# Design review: a minibinder against a Paracoccaceae heme-binding protein

The target is a heme-binding protein from Paracoccaceae, possibly a single domain of it.

Target sequence: MTDISLTVAQAIVAHSIAYGAERGWNPLSTVVVDAGGHAIAFARGDLAPPGRLELAIGKAKMAVMLGMGGTEIGEKAELRPAFFTSLAQAYGPFALPGQGGGLIKDASGRVIGGIGVTGATSQQDAEAATFAITACGFTAEI

The binder is a helical miniprotein of 66 residues.

Starting sequence: SRNYSKEQMSFLRALVKMYKKSEKELKKAGGKEAKDDKLDLKNIAEIIYKGYENLTIEEAEKLVAQ

Modelled complex:
Amino acid sequence: MTDISLTVAQAIVAHSIAYGAERGWNPLSTVVVDAGGHAIAFARGDLAPPGRLELAIGKAKMAVMLGMGGTEIGEKAELRPAFFTSLAQAYGPFALPGQGGGLIKDASGRVIGGIGVTGATSQQDAEAATFAITACGFTAEI
Amino acid sequence: SRNYSKEQMSFLRALVKMYKKSEKELKKAGGKEAKDDKLDLKNIAEIIYKGYENLTIEEAEKLVAQ
């Protein structure tokens, strides 16, 4: 099993933040985690408030631990909200499900890491995540 | 397969416990009006499979019992 390298993680973080900045969005904060949900790289866009690391990690960790992207997590949570409350109680603190979290996959479809983007709208967070992963040559499940 | 961290194993144990609880509730209902329990069983099995490199519920039960 191959984990995502620091160099690749830093590139993904940089691409996501630049993507939002170029579009005039509220400043993004992005973390890339390994396949176990542990942070490799994080950056907070200029003027983003503190506390964004914790939100970004929550999105990335939830995606990796559930094995699915933030869009699917949100859809499942809408169908079975009590189930997701039970997950939170049984495991401990998860960030609330939301777009901007997702999986980073290699060419074979294997999960090599996760991403969490926060700071703009949920749709904008997800769009920046998809762009950054794809721009670095990987497949995104957002 | 990869080694699972203590955090991953803790979450897996919780998932198996939730699965067994929903399975028990489904058996009590005889399958009738147990739509939520059926969906929960499906979701838990899917999460285990996707998040733990194709692990089945039976394999997960054995792994957490060690």

The site is mostly helical, with a hydrophobic patch around target M65, L66, F83, L87 and Y91 and a charged edge at E72, K76 and R80. Binder helices 1 and 2 lie against it. Nothing here is measured: all structures and binding effects are computational predictions. Each round changes the parent sequence, meaning the best design so far.

## Round 1: F11L and G51A

The thing to know about F to L at position 11 with G to A at position 51 is that the pair is predicted to strengthen the interaction. In helix 1, the smaller L11 keeps target M65 and Y91 but gives up L66, L87 and F94. In helix 2, A51 rests against target L66, which glycine only grazes, and binder N43 gains contact with target K76. Alanine may both fill space and steady the helix, though neither change is tested alone. Both carry forward.

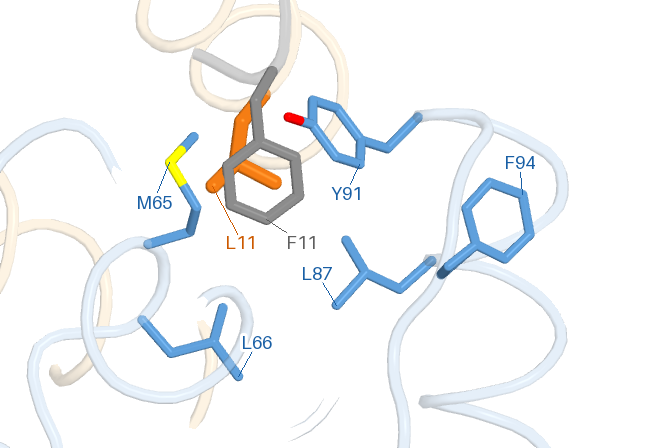
Binder F to L at position 11 beside target M65, L66, L87, Y91 and F94, with the old side chain gray, the new one orange and target residues blue. Each close-up shows one of several predicted models, with close polar atoms joined by dashes; the text counts only contacts that most of the models share.

## Round 2: D40Y and A51P

Versus the parent sequence, D to Y at position 40 with A to P at position 51 is predicted to bind far worse. The variant has no reliable placement on the target. Tyrosine cannot reproduce the salt bridge from D40 to target R80, and proline probably distorts helix 2 where it meets target L66.

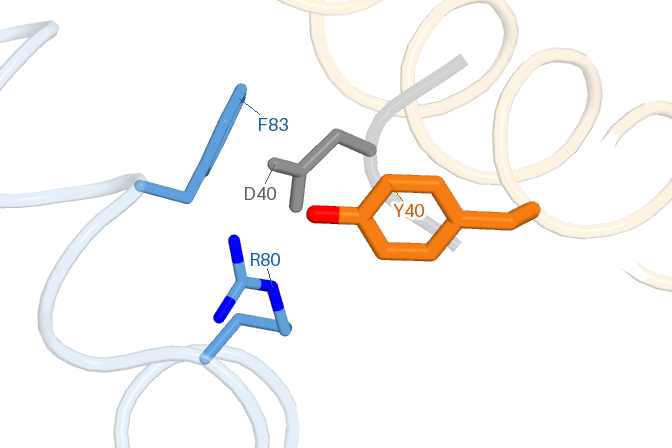
D to Y at position 40, overlaid on the earlier pose, near target R80 and F83.

## Round 3: L15M and D40I

With the parent sequence as the baseline, L to M at position 15 with D to I at position 40 sharply lowers predicted affinity. No convincing complex emerges. Binder L15 only brushes target L87, so losing the acid that faces target R80 is the likelier cause.

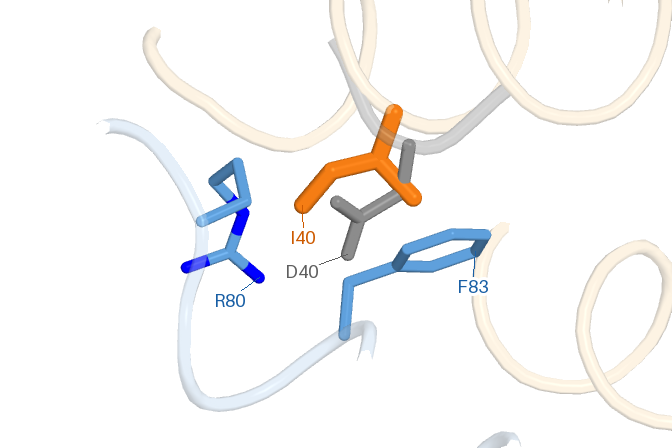
D to I at position 40, overlaid on the earlier pose, near target R80 and F83.

## Round 4: L15E and L39M

What L to E at position 15 with L to M at position 39 does to predicted binding is greatly reduce it. The docking becomes uncertain. Glutamate puts a charge near hydrophobic target L87, while methionine replaces a leucine lying against target R80. The charge looks harder to accommodate.

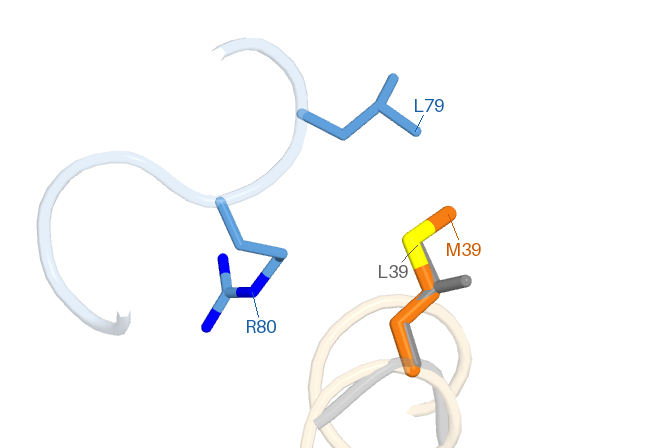
L to M at position 39, near target L79 and R80.

## Round 5: S10D and L11A

The thing to know about S to D at position 10 with L to A at position 11 is that the modelled interaction weakens drastically. Its geometry is unresolved. Both parent residues touch target Y91, and L11 also covers target M65. Alanine probably leaves that patch underfilled, with a new charge beside it.

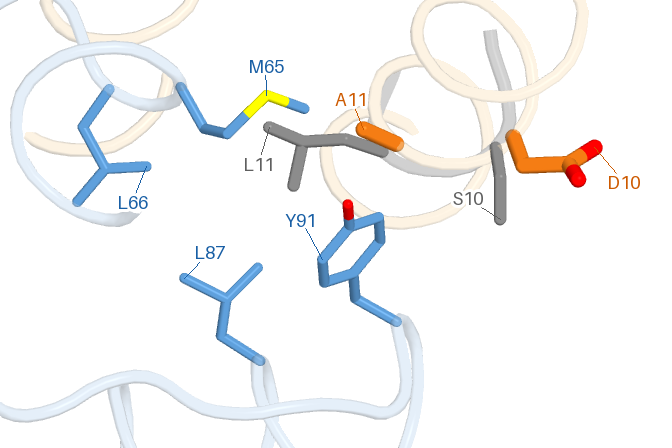
S to D at position 10 and L to A at position 11, overlaid on the earlier pose, near target M65, L66, L87 and Y91.

## Round 6: M18D, D40E, I44W and E46A

Versus the parent sequence, M to D at position 18, D to E at 40, I to W at 44 and E to A at 46 together give far worse predicted binding. No dependable pose remains. Binder M18, D40 and I44 all meet target F83, which would now face added charge and bulk. Alanine also removes the salt bridge to target K76. Any of these could contribute.

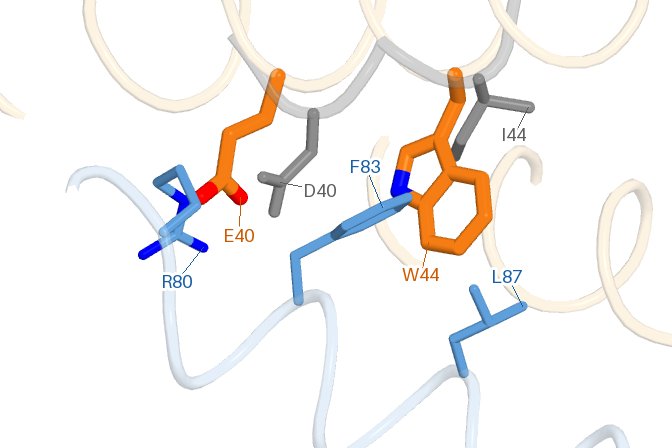
D to E at position 40 and I to W at position 44, overlaid on the earlier pose, near target R80, F83 and L87.

## Round 7: E7L and D40A

With the parent sequence as the baseline, E to L at position 7 with D to A at position 40 lowers expected affinity steeply. The binder cannot be placed with confidence. In the parent, E7 pairs with target K61 and D40 with target R80, so each helix loses a possible electrostatic anchor.

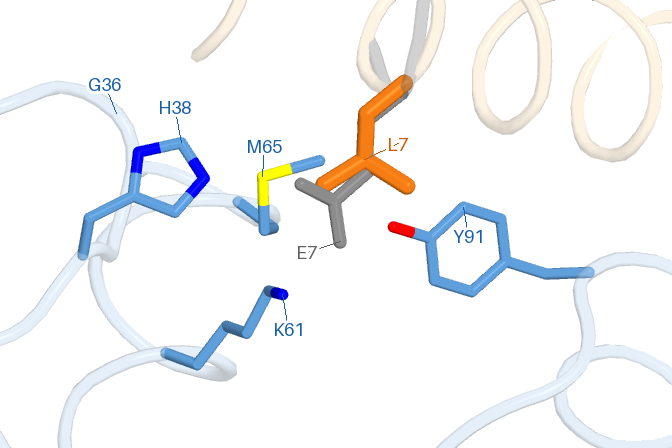
E to L at position 7, overlaid on the earlier pose, near target G36, H38, K61, M65 and Y91.

## Round 8: L11F, A14W, A29S and E53G

What L to F at position 11, A to W at 14, A to S at 29 and E to G at 53 do to predicted binding is improve it. F11 regains target L66 and L87 and adds a backbone hydrogen bond to Y91. Where A14 reaches only target A90, W14 spreads across F83, S86, L87, A90 and Y91. Binder D40 also settles closer against target R80.

In exchange, binder M18 loses target S86 and L87, and binder E7 loses its salt bridge. Positions 29 and 53 make no lasting target contact, so aromatic coverage of the hydrophobic patch is the plausible, though unisolated, explanation. All four changes enter the parent sequence.

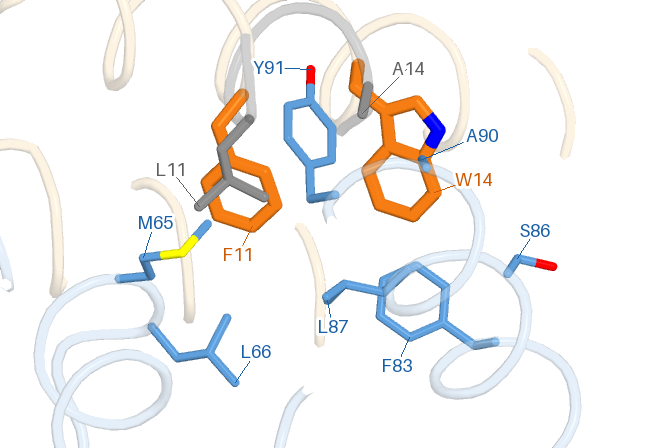
L to F at position 11 and A to W at position 14, near target M65, L66, F83, S86, L87, A90 and Y91.

## Round 9: F11W, W14L, L39Q and K50D

The thing to know about F to W at position 11, W to L at 14, L to Q at 39 and K to D at 50 is that together they severely weaken the predicted interaction. No trustworthy pose results. Both aromatic contacts are reshaped, and the leucine against target R80 turns polar. Aspartate would also repel target E72, the salt-bridge partner of K50.

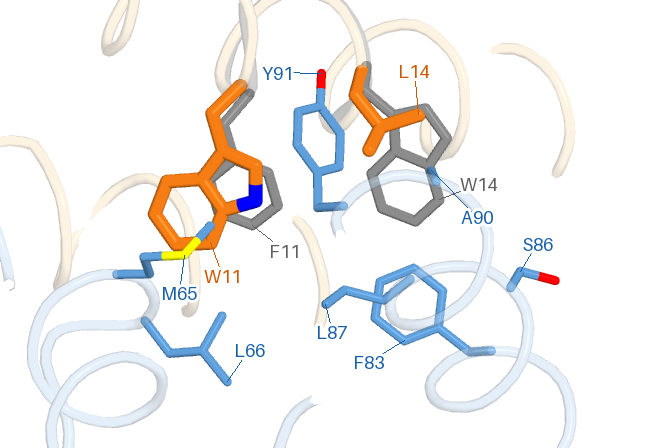
F to W at position 11 and W to L at position 14, overlaid on the earlier pose, near target M65, L66, F83, L87 and Y91.

## Round 10: Y49D

Versus the parent sequence, Y to D at position 49 is predicted to bind better. Neither residue at this helix 2 position holds a steady target contact, so the contacts do not explain the gain. D49 carries forward.

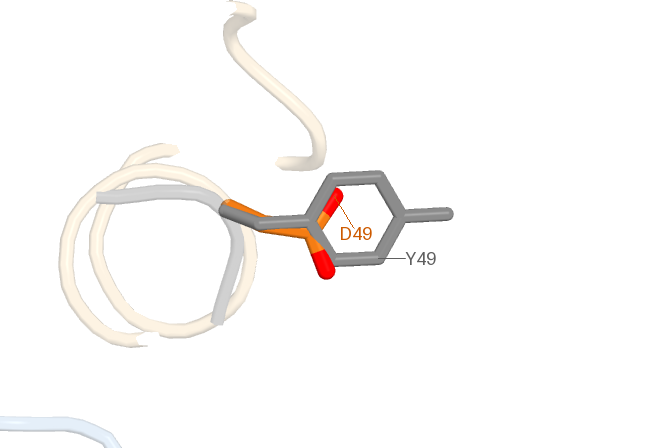
Y to D at position 49, with no target residue close enough to draw.

## Round 11: F11W

With the parent sequence as the baseline, F to W at position 11 lowers predicted affinity by a large margin. W11 keeps target M65, L87 and Y91, trades L66 for A90, and hydrogen-bonds to the M65 backbone. Binder E46 also gains target M68. However, binder S10 loses its hydrogen bonds to target Y91, and binder W14 loses target F83. The larger ring seems to displace its neighbors, costing more than its new contacts return.

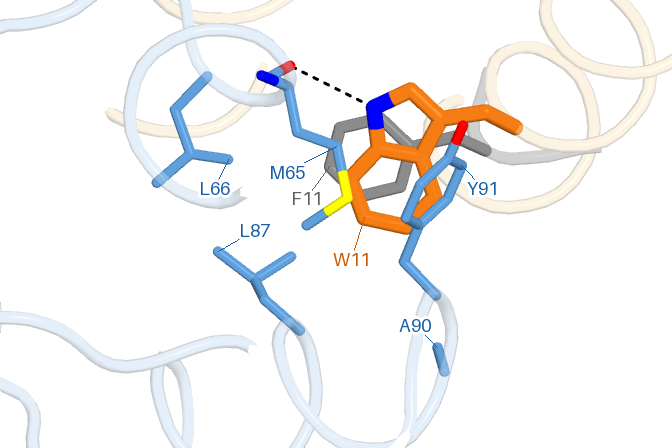
F to W at position 11, near target M65, L66, L87, A90 and Y91.

## Round 12: D36I and D40E

What D to I at position 36 with D to E at position 40 does to modelled binding is reduce it heavily. The pose becomes unreliable. Both parent aspartates form salt bridges with target R80, and D36 adds a backbone hydrogen bond. Isoleucine removes one charge and glutamate extends the other, probably spoiling the arrangement around the arginine.

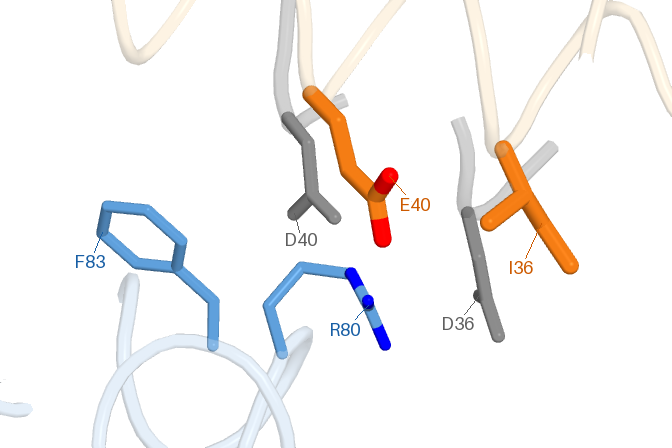
D to I at position 36 and D to E at position 40, overlaid on the earlier pose, near target R80 and F83.

## Round 13: F11Y, W14F, L39G and E46L

The thing to know about F to Y at position 11, W to F at 14, L to G at 39 and E to L at 46 is that the predicted interaction becomes much weaker. No clear binding mode survives. Helix 1 brings a hydroxyl and a smaller ring to the hydrophobic patch, while helix 2 loses side chains that engage target R80 and K76. Their effects cannot be separated.

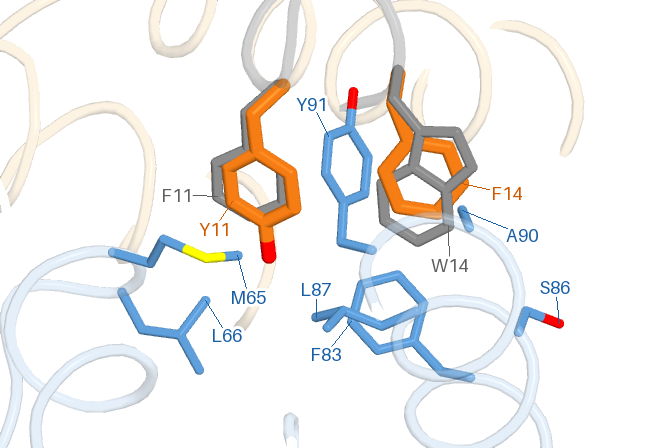
F to Y at position 11 and W to F at position 14, overlaid on the earlier pose, near target M65, L66, F83, L87 and Y91.

## Round 14: F11S, W14F, L39Q and K50H

Versus the parent sequence, F to S at position 11, W to F at 14, L to Q at 39 and K to H at 50 are expected to bind far worse together. Placement is again uncertain. The smaller residues at 11 and 14 probably uncover the patch around target L87. Glutamine alters the contact with target R80, and mostly neutral histidine is a poor partner for target E72.

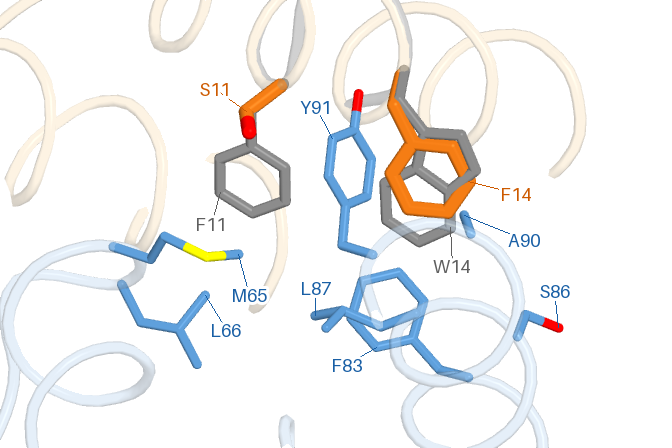
F to S at position 11 and W to F at position 14, overlaid on the earlier pose, near target M65, L66, F83, L87 and Y91.

## Round 15: I44L

With the parent sequence as the baseline, I to L at position 44 lowers predicted affinity. Leucine still touches target F83, but binder F11 loses target L87, W14 loses target F83, and D36 loses its backbone hydrogen bond to target R80. Isoleucine's branching may help seat both helices, which would make shape matter even between isomers.

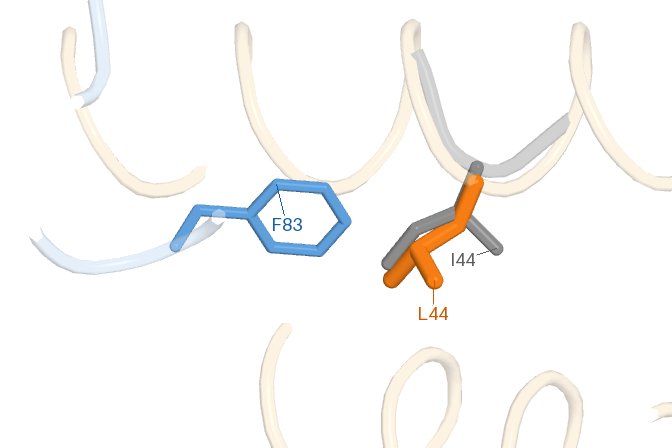
I to L at position 44, beside target F83.

## Round 16: W14S, S22V, D40T and I47S

What W to S at position 14, S to V at 22, D to T at 40 and I to S at 47 do to predicted binding is cut it sharply. No credible pose is found. Position 22 has no steady target contact, but the other changes remove the broad tryptophan surface, a charge facing target R80 and hydrophobic cover for target L66. Small polar residues are unlikely to replace these.

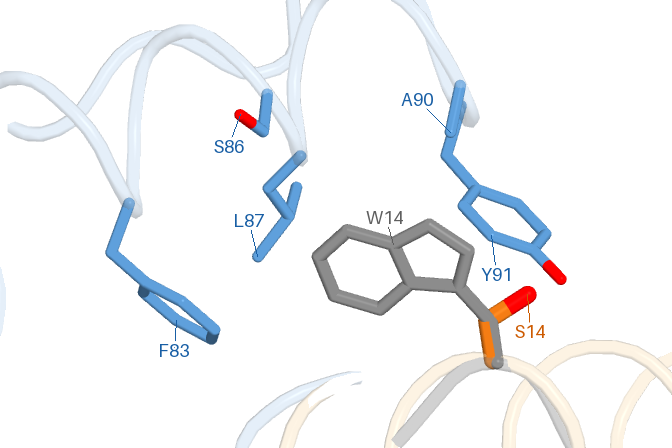
W to S at position 14, overlaid on the earlier pose, near target F83, S86, L87, A90 and Y91.

## Round 17: D40N, N43Y, E46L and I47L

The thing to know about D to N at position 40, N to Y at 43, E to L at 46 and I to L at 47 is that they greatly weaken the computed interaction. The complex is poorly defined. The charges facing target R80 and K76 at positions 40 and 46 disappear, bulky tyrosine replaces an asparagine hydrogen-bonded to K76, and the contact with target L66 changes shape. The lost polar pairing is a likely contributor.

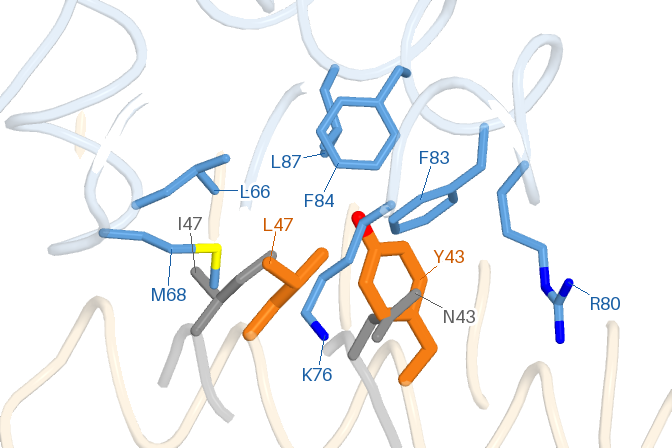
N to Y at position 43 and I to L at position 47, near target L66, M68, K76, R80, F83, F84 and L87.

## Round 18: E25I and E61K

Versus the parent sequence, E to I at position 25 with E to K at position 61 is predicted to bind about equally well. These binder positions, in helices 1 and 3, make no persistent target contact before or after, which fits the result. Neither change is kept.

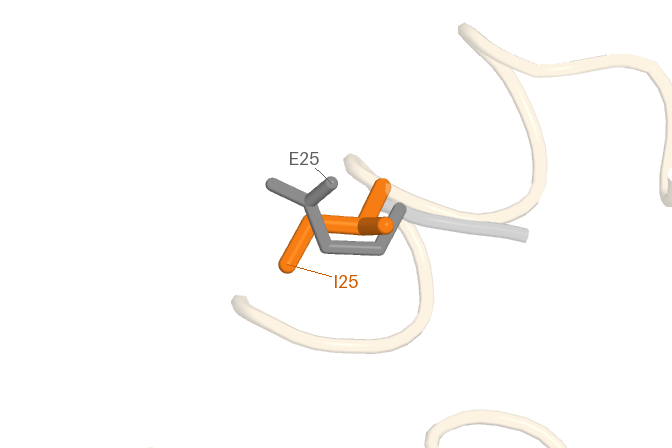
E to I at position 25, with no target residue close enough to draw.

## Round 19: E46D

With the parent sequence as the baseline, E to D at position 46 leaves predicted affinity essentially unchanged. The shorter acid keeps the salt bridge to target K76 and no longer sits close to the like-charged target E72. That relief brings no clear benefit, and E46 stays.

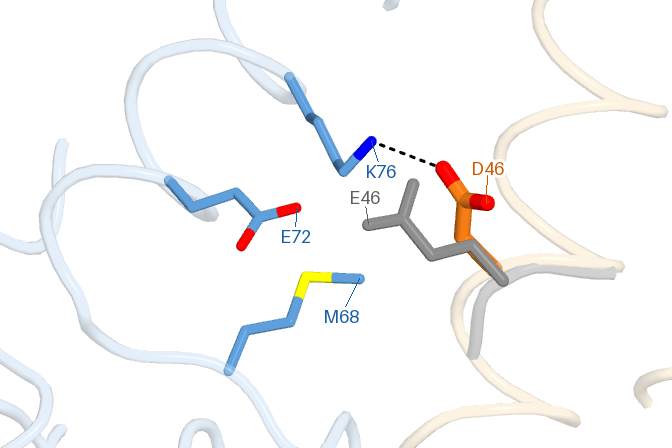
E to D at position 46, near target M68, E72 and K76.

## The resulting design

The best design comes from round 10. It is predicted to bind far better than the start, with a confidently modelled interface. It carries A to W at position 14, A to S at 29, Y to D at 49, G to A at 51 and E to G at 53, with position 11 back at F.

Final sequence: SRNYSKEQMSFLRWLVKMYKKSEKELKKSGGKEAKDDKLDLKNIAEIIDKAYGNLTIEEAEKLVAQ

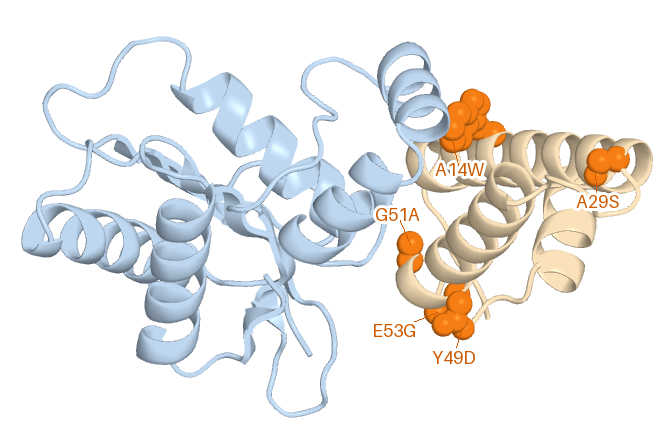
The final complex, with the target pale blue, the binder pale orange and side chains that differ from the start as orange spheres.

## What this target wants

On helix 1, the predictions favor F11 and W14 covering the hydrophobic patch from target M65 to Y91, with S10 hydrogen-bonding to Y91. Leucine is workable at position 11, but tryptophan appears too large. On helix 2, they favor I44 over leucine against target F83, and designs with nonpolar I47 and A51 against target L66.

At the charged edge, the favored designs surround target R80 with D36, L39 and D40, meet target K76 with N43 and either acid at position 46, and pair K50 with target E72. Every variant that replaces D40 fares far worse, although each carries other changes too. D49 helps without an evident contact.

The predictions argue against shrinking W14, putting very small residues at position 11, adding charge to the hydrophobic patch, stripping the helix 2 salt bridges or inserting proline there. Most of these warnings rest on combined changes, so the firmest are those against W11 and L44, each tested alone.